Designing a minibinder against a streptococcal DUF306 protein

The target is a DUF306 domain-containing protein from Streptococcus sp.

Target sequence: MASISVSQAIQPKFEQMAHVMLTTTFDEAYVYADGKRTDKIDGYRADFLVMTGDLAGLTFTAKFEKLPANVQQMQQYRMKFDAERTKVYVRQGQIGMSVWATELEPLAQSQK

Starting binder: NLSDKHWKQVFENYLERAEKALKHPEDIPELKRLISIFKELAELAKKQPSPYVKKIAKKFIKVAKELEKALASQ

The two are predicted to dock like this:
Amino acid sequence: MASISVSQAIQPKFEQMAHVMLTTTFDEAYVYADGKRTDKIDGYRADFLVMTGDLAGLTFTAKFEKLPANVQQMQQYRMKFDAERTKVYVRQGQIGMSVWATELEPLAQSQK
Amino acid sequence: NLSDKHWKQVFENYLERAEKALKHPEDIPELKRLISIFKELAELAKKQPSPYVKKIAKKFIKVAKELEKALASQ
């Protein structure tokens, strides 16, 4: 068995976590090279907060190839991602993620 | 509805992004994006009943003003 990536290792757990959309809309995701934005657009992005599980409290940007429909700020979602394109990294003991998402599924909000 | 802890985490994470953006003020699209996000989250936070979160809203606005000053210098 070849080694698995960190993204592949966390995928089953991450996809069961609840995520809340922090921004009201998506904007264009531009390709960056050496810290500088290029004119190339590779998708649409919005920011999310992980609400549940071991990664609760993490904020991250999720990119989509196609603009998701019927999204709402502060709505909770399950999110599926492409493990090969998604990068997970650690800086100073903190996990960061650059997520390439494939699906958003709205969750019923808790009444508690 | 985000808890006080979640609002604190969100602010701290975005503050880190803003600090990076202030070191690279030539990235005008990033400055503009962050200004918009900070103002948007400030408006949402201001509407929350928690006094702590209302203070977070003021912090979002303060940082947005710093970002606007950096943008204006470009």

All structures and binding outcomes here are computed predictions, and none comes from an assay.

Problem: The first step swaps binder residues with L2S/Y14W/I37V. L2 rests on target L49, M51 and M74, Y14 hydrogen-bonds to target D47, and I37 meets target T23. How is the predicted bound state affected?

Solution: It is greatly destabilised, and no reliable pose emerges. Serine gives up a greasy side chain and tryptophan lacks tyrosine's hydroxyl, so either may contribute.

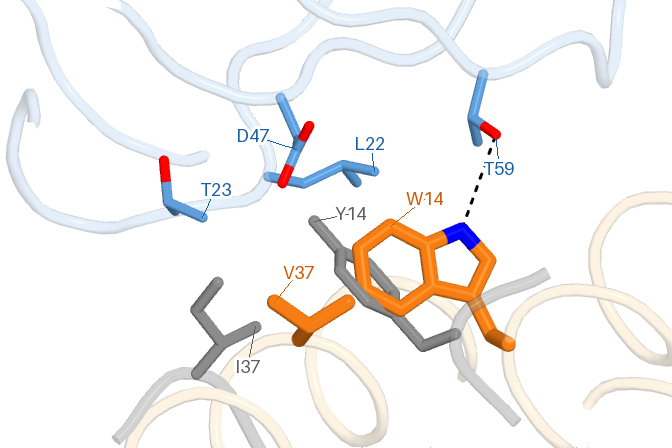
Y14W and I37V near target L22, T23, D47 and T59, with old side chains gray, new ones orange and target residues blue. Each close-up shows one of several predicted models, with close polar atoms joined by dashes; the text goes by what most predictions agree on, which may be fewer bonds.

Problem: L2Y/N13Q/Y14D changes L2 and Y14 again, along with N13, which hydrogen-bonds to target T59. Would this variant bind less well than the starting design?

Solution: Yes, far less well in the prediction, with no dependable pose. Aspartate at 14 would face target D47, so repulsion is one plausible cause.

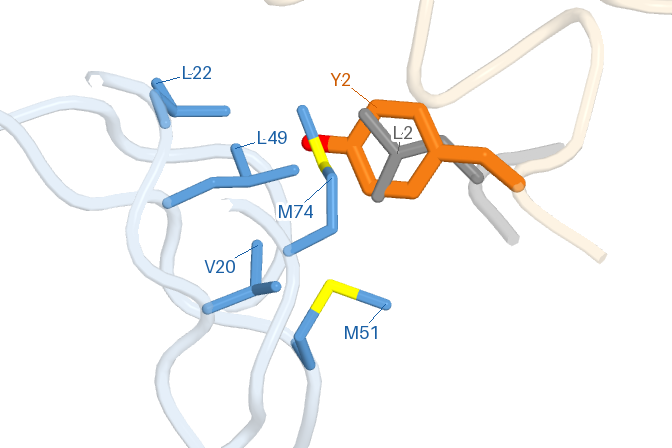
L2Y near target L22, L49, M51 and M74, with the designs superposed.

Problem: In K5E/V10I/E40N, K5 has no lasting target contact. V10 in helix 1 touches target L22 and L49, and E40 in helix 2 lies against target T23 and hydrogen-bonds to T24. Would binding be better or worse?

Solution: Better, as modelled, and all three swaps are carried forward. The pose shifts: N40 hydrogen-bonds to target Q73 and the L22 backbone, I10 meets target L49 and G57, and H6 leaves target L49 and M51 to bond with the A56 backbone. E5 makes no steady contact. A short, neutral amide may suit this site better than glutamate, though no swap is tested alone.

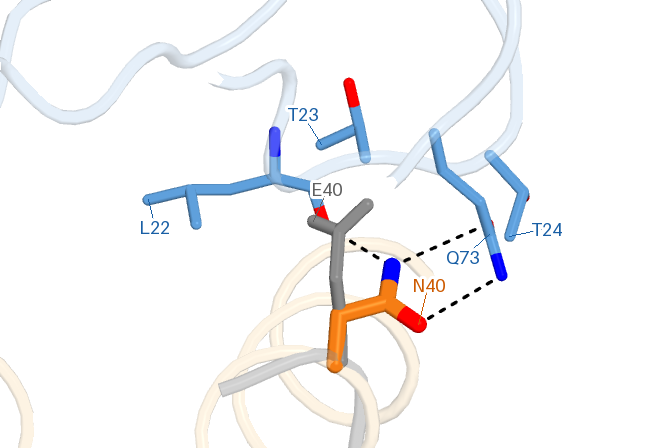
E40N near target L22, T23, T24 and Q73, with the designs superposed.

Problem: E16R/I37T/N40P replaces the new N40, along with E16, which hydrogen-bonds to target Q92, and I37, now against target L22, T23 and D47. Is affinity enhanced over the best design so far?

Solution: No, predicted affinity is greatly diminished. R16 only grazes target Q92 and Q94, and T37 retains just L22. P40 touches target L22 and Q73 without hydrogen bonds, and H6 loses its backbone bond. Proline has no donor and probably strains helix 2.

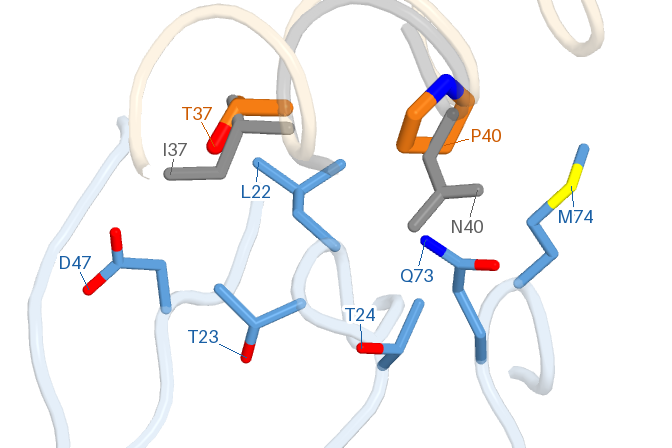
N40P and I37T near target L22, T23, D47 and Q73.

Problem: H6R/A42G/Y52K alters H6, which sits against target A56 and G57 and bonds to the A56 backbone, and two residues without steady target contact. What happens to the bound state?

Solution: It is predicted to be destabilised. R6 keeps the hydrogen bond but no longer nestles against target A56, while G42 and K52 make no steady contact. Histidine's compact ring may fit this loop better, and glycine may loosen helix 2.

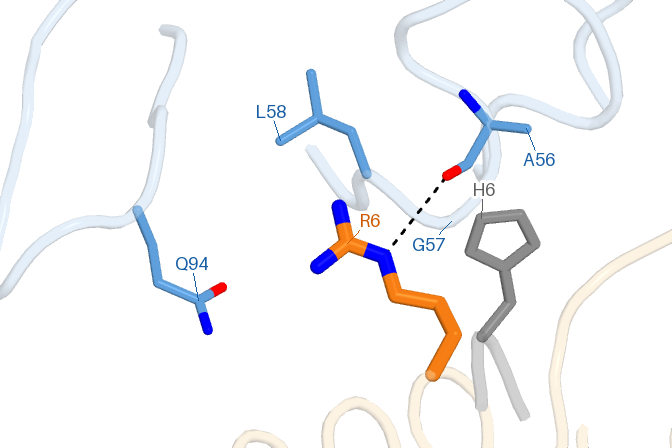
H6R near target A56, G57, L58 and Q94.

Problem: Before N13K/S36Q/E43Q, N13 hydrogen-bonds to target Q94, S36 bonds to the target T24 backbone, and E43 leans on target M74. Would the variant bind less well than the best design so far?

Solution: No, it is predicted to bind better, and these swaps are kept. K13 hydrogen-bonds to both backbone and side chain of target T59, Q36 does the same with target T24, and Q43 stays on M74. Longer polar side chains probably reach these threonines more fully, while a neutral amide may be more comfortable beside methionine.

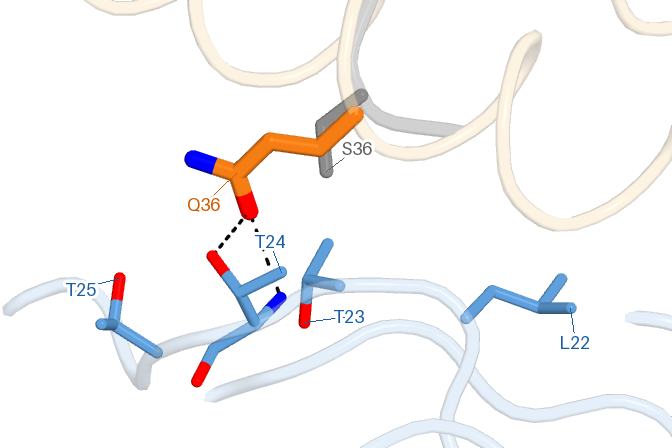
S36Q near target L22, T23, T24 and T25.

Problem: L2F/N40L/L44F changes L2, now against target L49, M51, A56 and G57; N40, bonded to target L22 and Q73; and L44, on target M74. Would it bind better or worse?

Solution: Far worse, by prediction. F2 keeps the same neighbours and F44 adds target V20, but L40 touches target L22, Q73 and M74 without hydrogen bonds. H6 also slips off target A56, and I10 off L49. Extra greasy bulk apparently does not replace a polar fit.

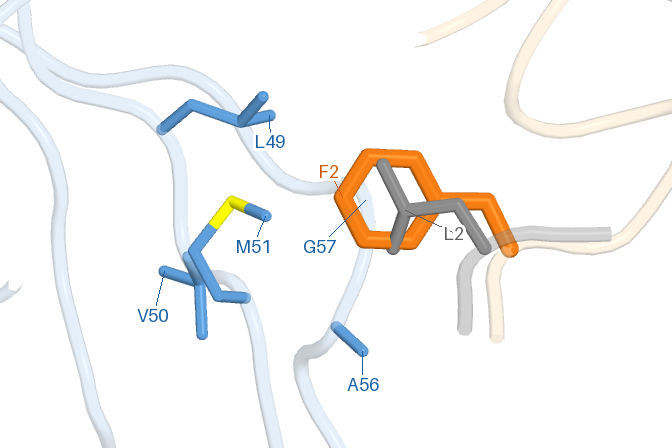
L2F near target L49, M51, A56 and G57.

Problem: Y14H/Q36E/L44A replaces Y14, which touches target L22 and T59 and bonds to D47; Q36, bonded to target T24; and L44, on target M74. Does affinity rise?

Solution: No, computed affinity falls steeply. H14 keeps only target T59, A44 hardly reaches M74, and E36 bonds to the T24 side chain but not its backbone. The smaller residues probably leave gaps, and glutamate lacks glutamine's hydrogen-bond donor.

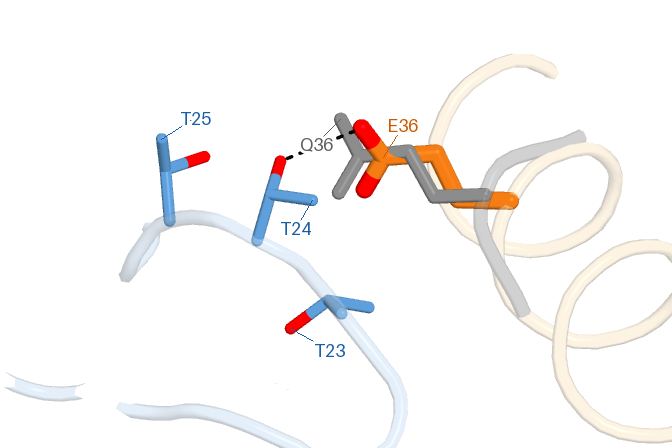
Q36E near target T23, T24 and T25.

Problem: In Q43L/I56L/K69A, Q43 touches target M74, while I56 and K69 in helix 3 have no steady target contact. How does the bound state respond?

Solution: It is essentially unaltered in the prediction, and the swaps are not kept. L43 still rests on target M74, and the other two remain off the interface. Position 43 seems to accept either a polar or a greasy neutral side chain.

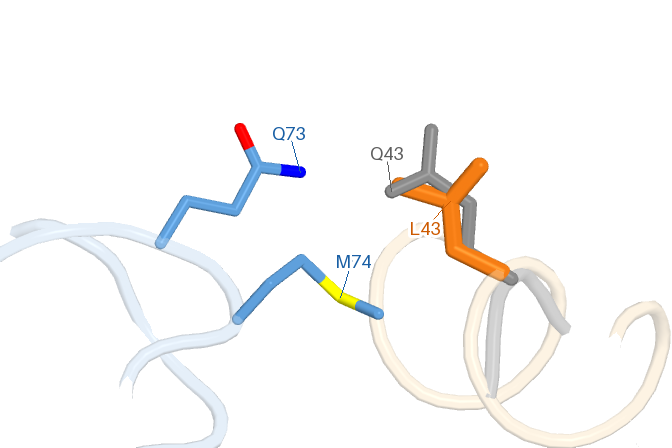
Q43L near target Q73 and M74.

Problem: H6R/K13N/Q43E changes the binder's contacts with target A56 and G57, T59, and M74, respectively. Would it bind less well than the best design so far?

Solution: Yes, it is expected to bind far less well. R6 keeps its bond to the target A56 backbone but loses the snug fit. N13 gives up target T59 and merely brushes Q94, and E43 scarcely meets M74. The cost is probably shared among these weakened contacts.

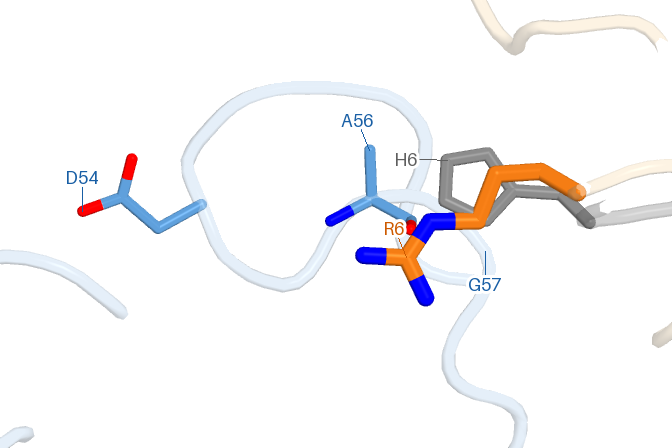
H6R near target D54, A56 and G57.

Problem: K13N/Q36S/N40E restores three starting residues, replacing those that hydrogen-bond to target T59, T24, and L22 and Q73. Is binding better or worse?

Solution: Predicted binding is far worse. N13 still bonds to target T59, but S36 has no steady contact and E40 returns to target T24. The pose shifts, with H6 leaving target A56 for M51. This echo of the starting arrangement suggests that position 40 helps set the pose.

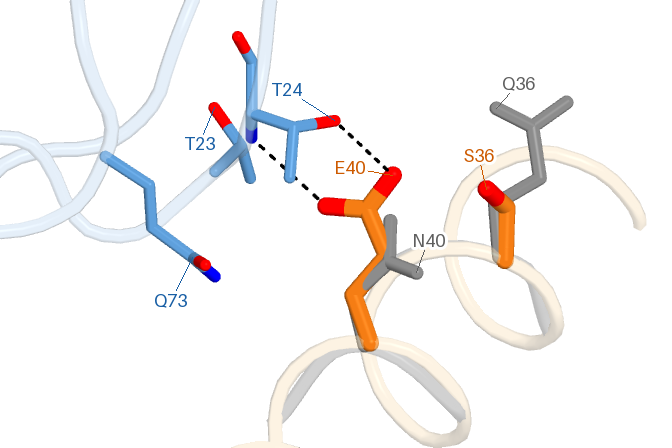
N40E and Q36S near target T23, T24 and Q73, with the designs superposed.

Problem: R17S/Q36K/I37E changes R17, salt-bridged to target D47; Q36, bonded to target T24; and I37, against target L22, T23 and D47. Is affinity enhanced?

Solution: No, it is predicted to be much diminished, and the binder finds no convincing pose. Removing a positive partner of target D47 while placing a negative charge nearby is a likely cause.

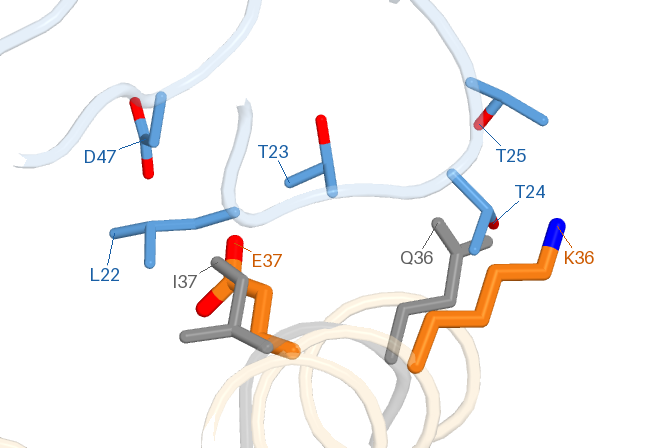
I37E and Q36K near target L22, T23, T24 and D47.

Problem: L2F/Q36R/Q43E alters L2 on the target patch around L49 and M51, Q36 at target T24, and Q43 at target M74. What is the effect on the bound state?

Solution: The modelled complex is strongly destabilised. F2 keeps leucine's neighbours, but H6 loses target A56 and G57. R36 touches target T24 without bonding, and E43 only skims M74. Both variants carrying F2 disturb H6, so the larger ring may crowd this region.

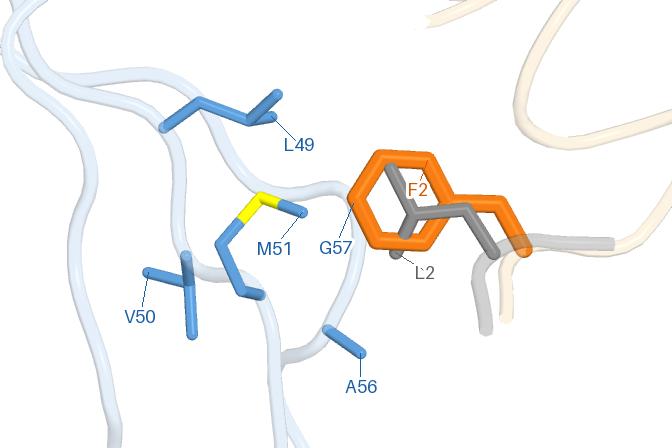
L2F near target L49, M51, A56 and G57.

Problem: L2A/I10A/L41R replaces L2 and I10, which share target L49 and G57, and L41, which touches target L22. Would it bind less well than the best design so far?

Solution: Yes, far less well as computed, with no trustworthy pose. The alanines probably strip away hydrophobic contact, while arginine brings charge to a greasy site.

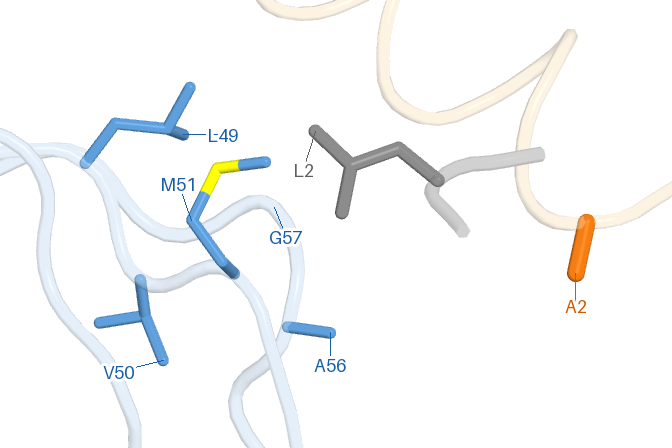
L2A near target L49, M51, A56 and G57, with the designs superposed.

Problem: L2W/R33W/N40Y changes L2 by target L49 and M51, N40 by target L22 and Q73, and R33, which salt-bridges to target D27 but lies near the like-charged R45. Would binding improve or worsen?

Solution: It is predicted to worsen greatly, leaving the pose uncertain. The large rings may not fit, and neither tryptophan nor tyrosine can supply a salt bridge.

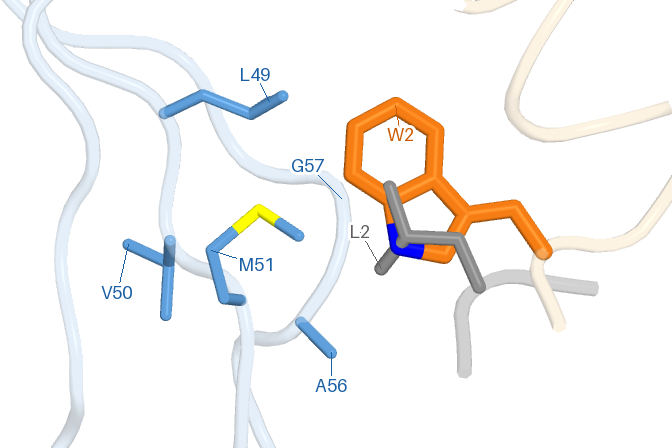
L2W near target L49, M51, A56 and G57.

Problem: L2I/K13F/R33L replaces L2 on the same target patch, K13 at target T59 and R33 at target D27. Does it show enhanced affinity?

Solution: No, predicted affinity is much lower, and no pose is well supported. F13 and L33 cannot make the old side-chain polar bonds, which may outweigh any relief from repulsion by target R45.

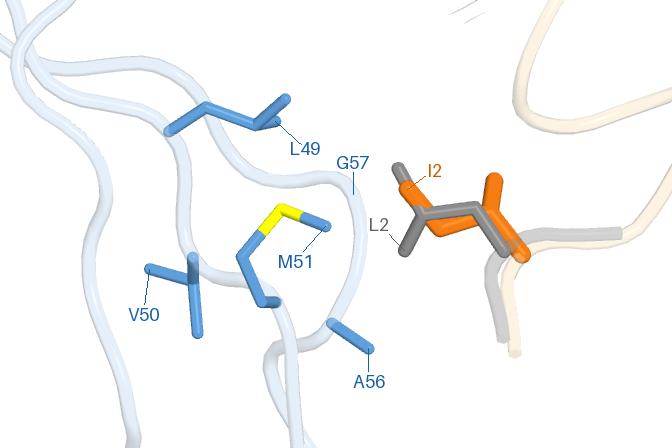
L2I near target L49, M51, A56 and G57, with the designs superposed.

Problem: L2G/R33G/L44P changes the residues meeting target L49 and M51, D27, and M74. How does the bound state fare?

Solution: It is greatly destabilised in the model, and the binder adopts a different pose. G2 has no steady contact, G33 grazes target A56 and G57, and P44 brushes target L22 and Q73. Lost side chains and a helix weakened by glycine and proline probably both matter.

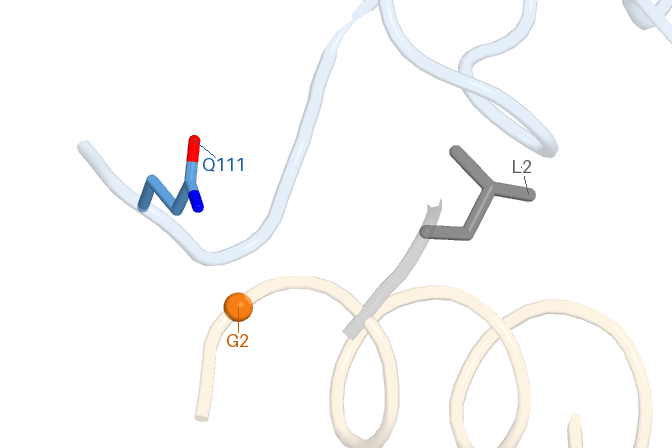
L2G and target Q111, with the designs superposed.

The best design overall carries K5E/V10I/N13K/S36Q/E40N/E43Q. It is predicted to bind far better than the start, with a confidently modelled interface.

Final binder: NLSDEHWKQIFEKYLERAEKALKHPEDIPELKRLIQIFKNLAQLAKKQPSPYVKKIAKKFIKVAKELEKALASQ

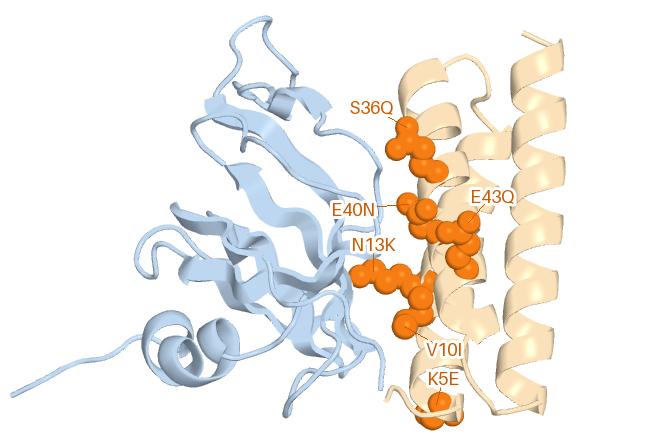
The final complex, with the target pale blue, the binder pale orange and side chains that differ from the start as orange spheres.

Since swaps always come in groups, preferences at single positions are inferences. The predictions favor medium-sized hydrophobic side chains on the target's greasy patches: binder L2 and I10 over target L49 and G57, I37 and L41 on target L22, and L44 on target M74. Position 43, also beside M74, appears to suit neutral glutamine or leucine.

Around these contacts, the predictions favor polar groups of the right reach: H6 for the target A56 backbone, K13 for target T59, Q36 for target T24, and N40 for target Q73 and the L22 backbone. Binder Y14 and R17 serve target D47, and R33 pairs with target D27.

They disfavor acidic residues near target D47, large rings or tiny side chains at binder position 2, greasy replacements for hydrogen-bonding residues, and glycine or proline within helix 2.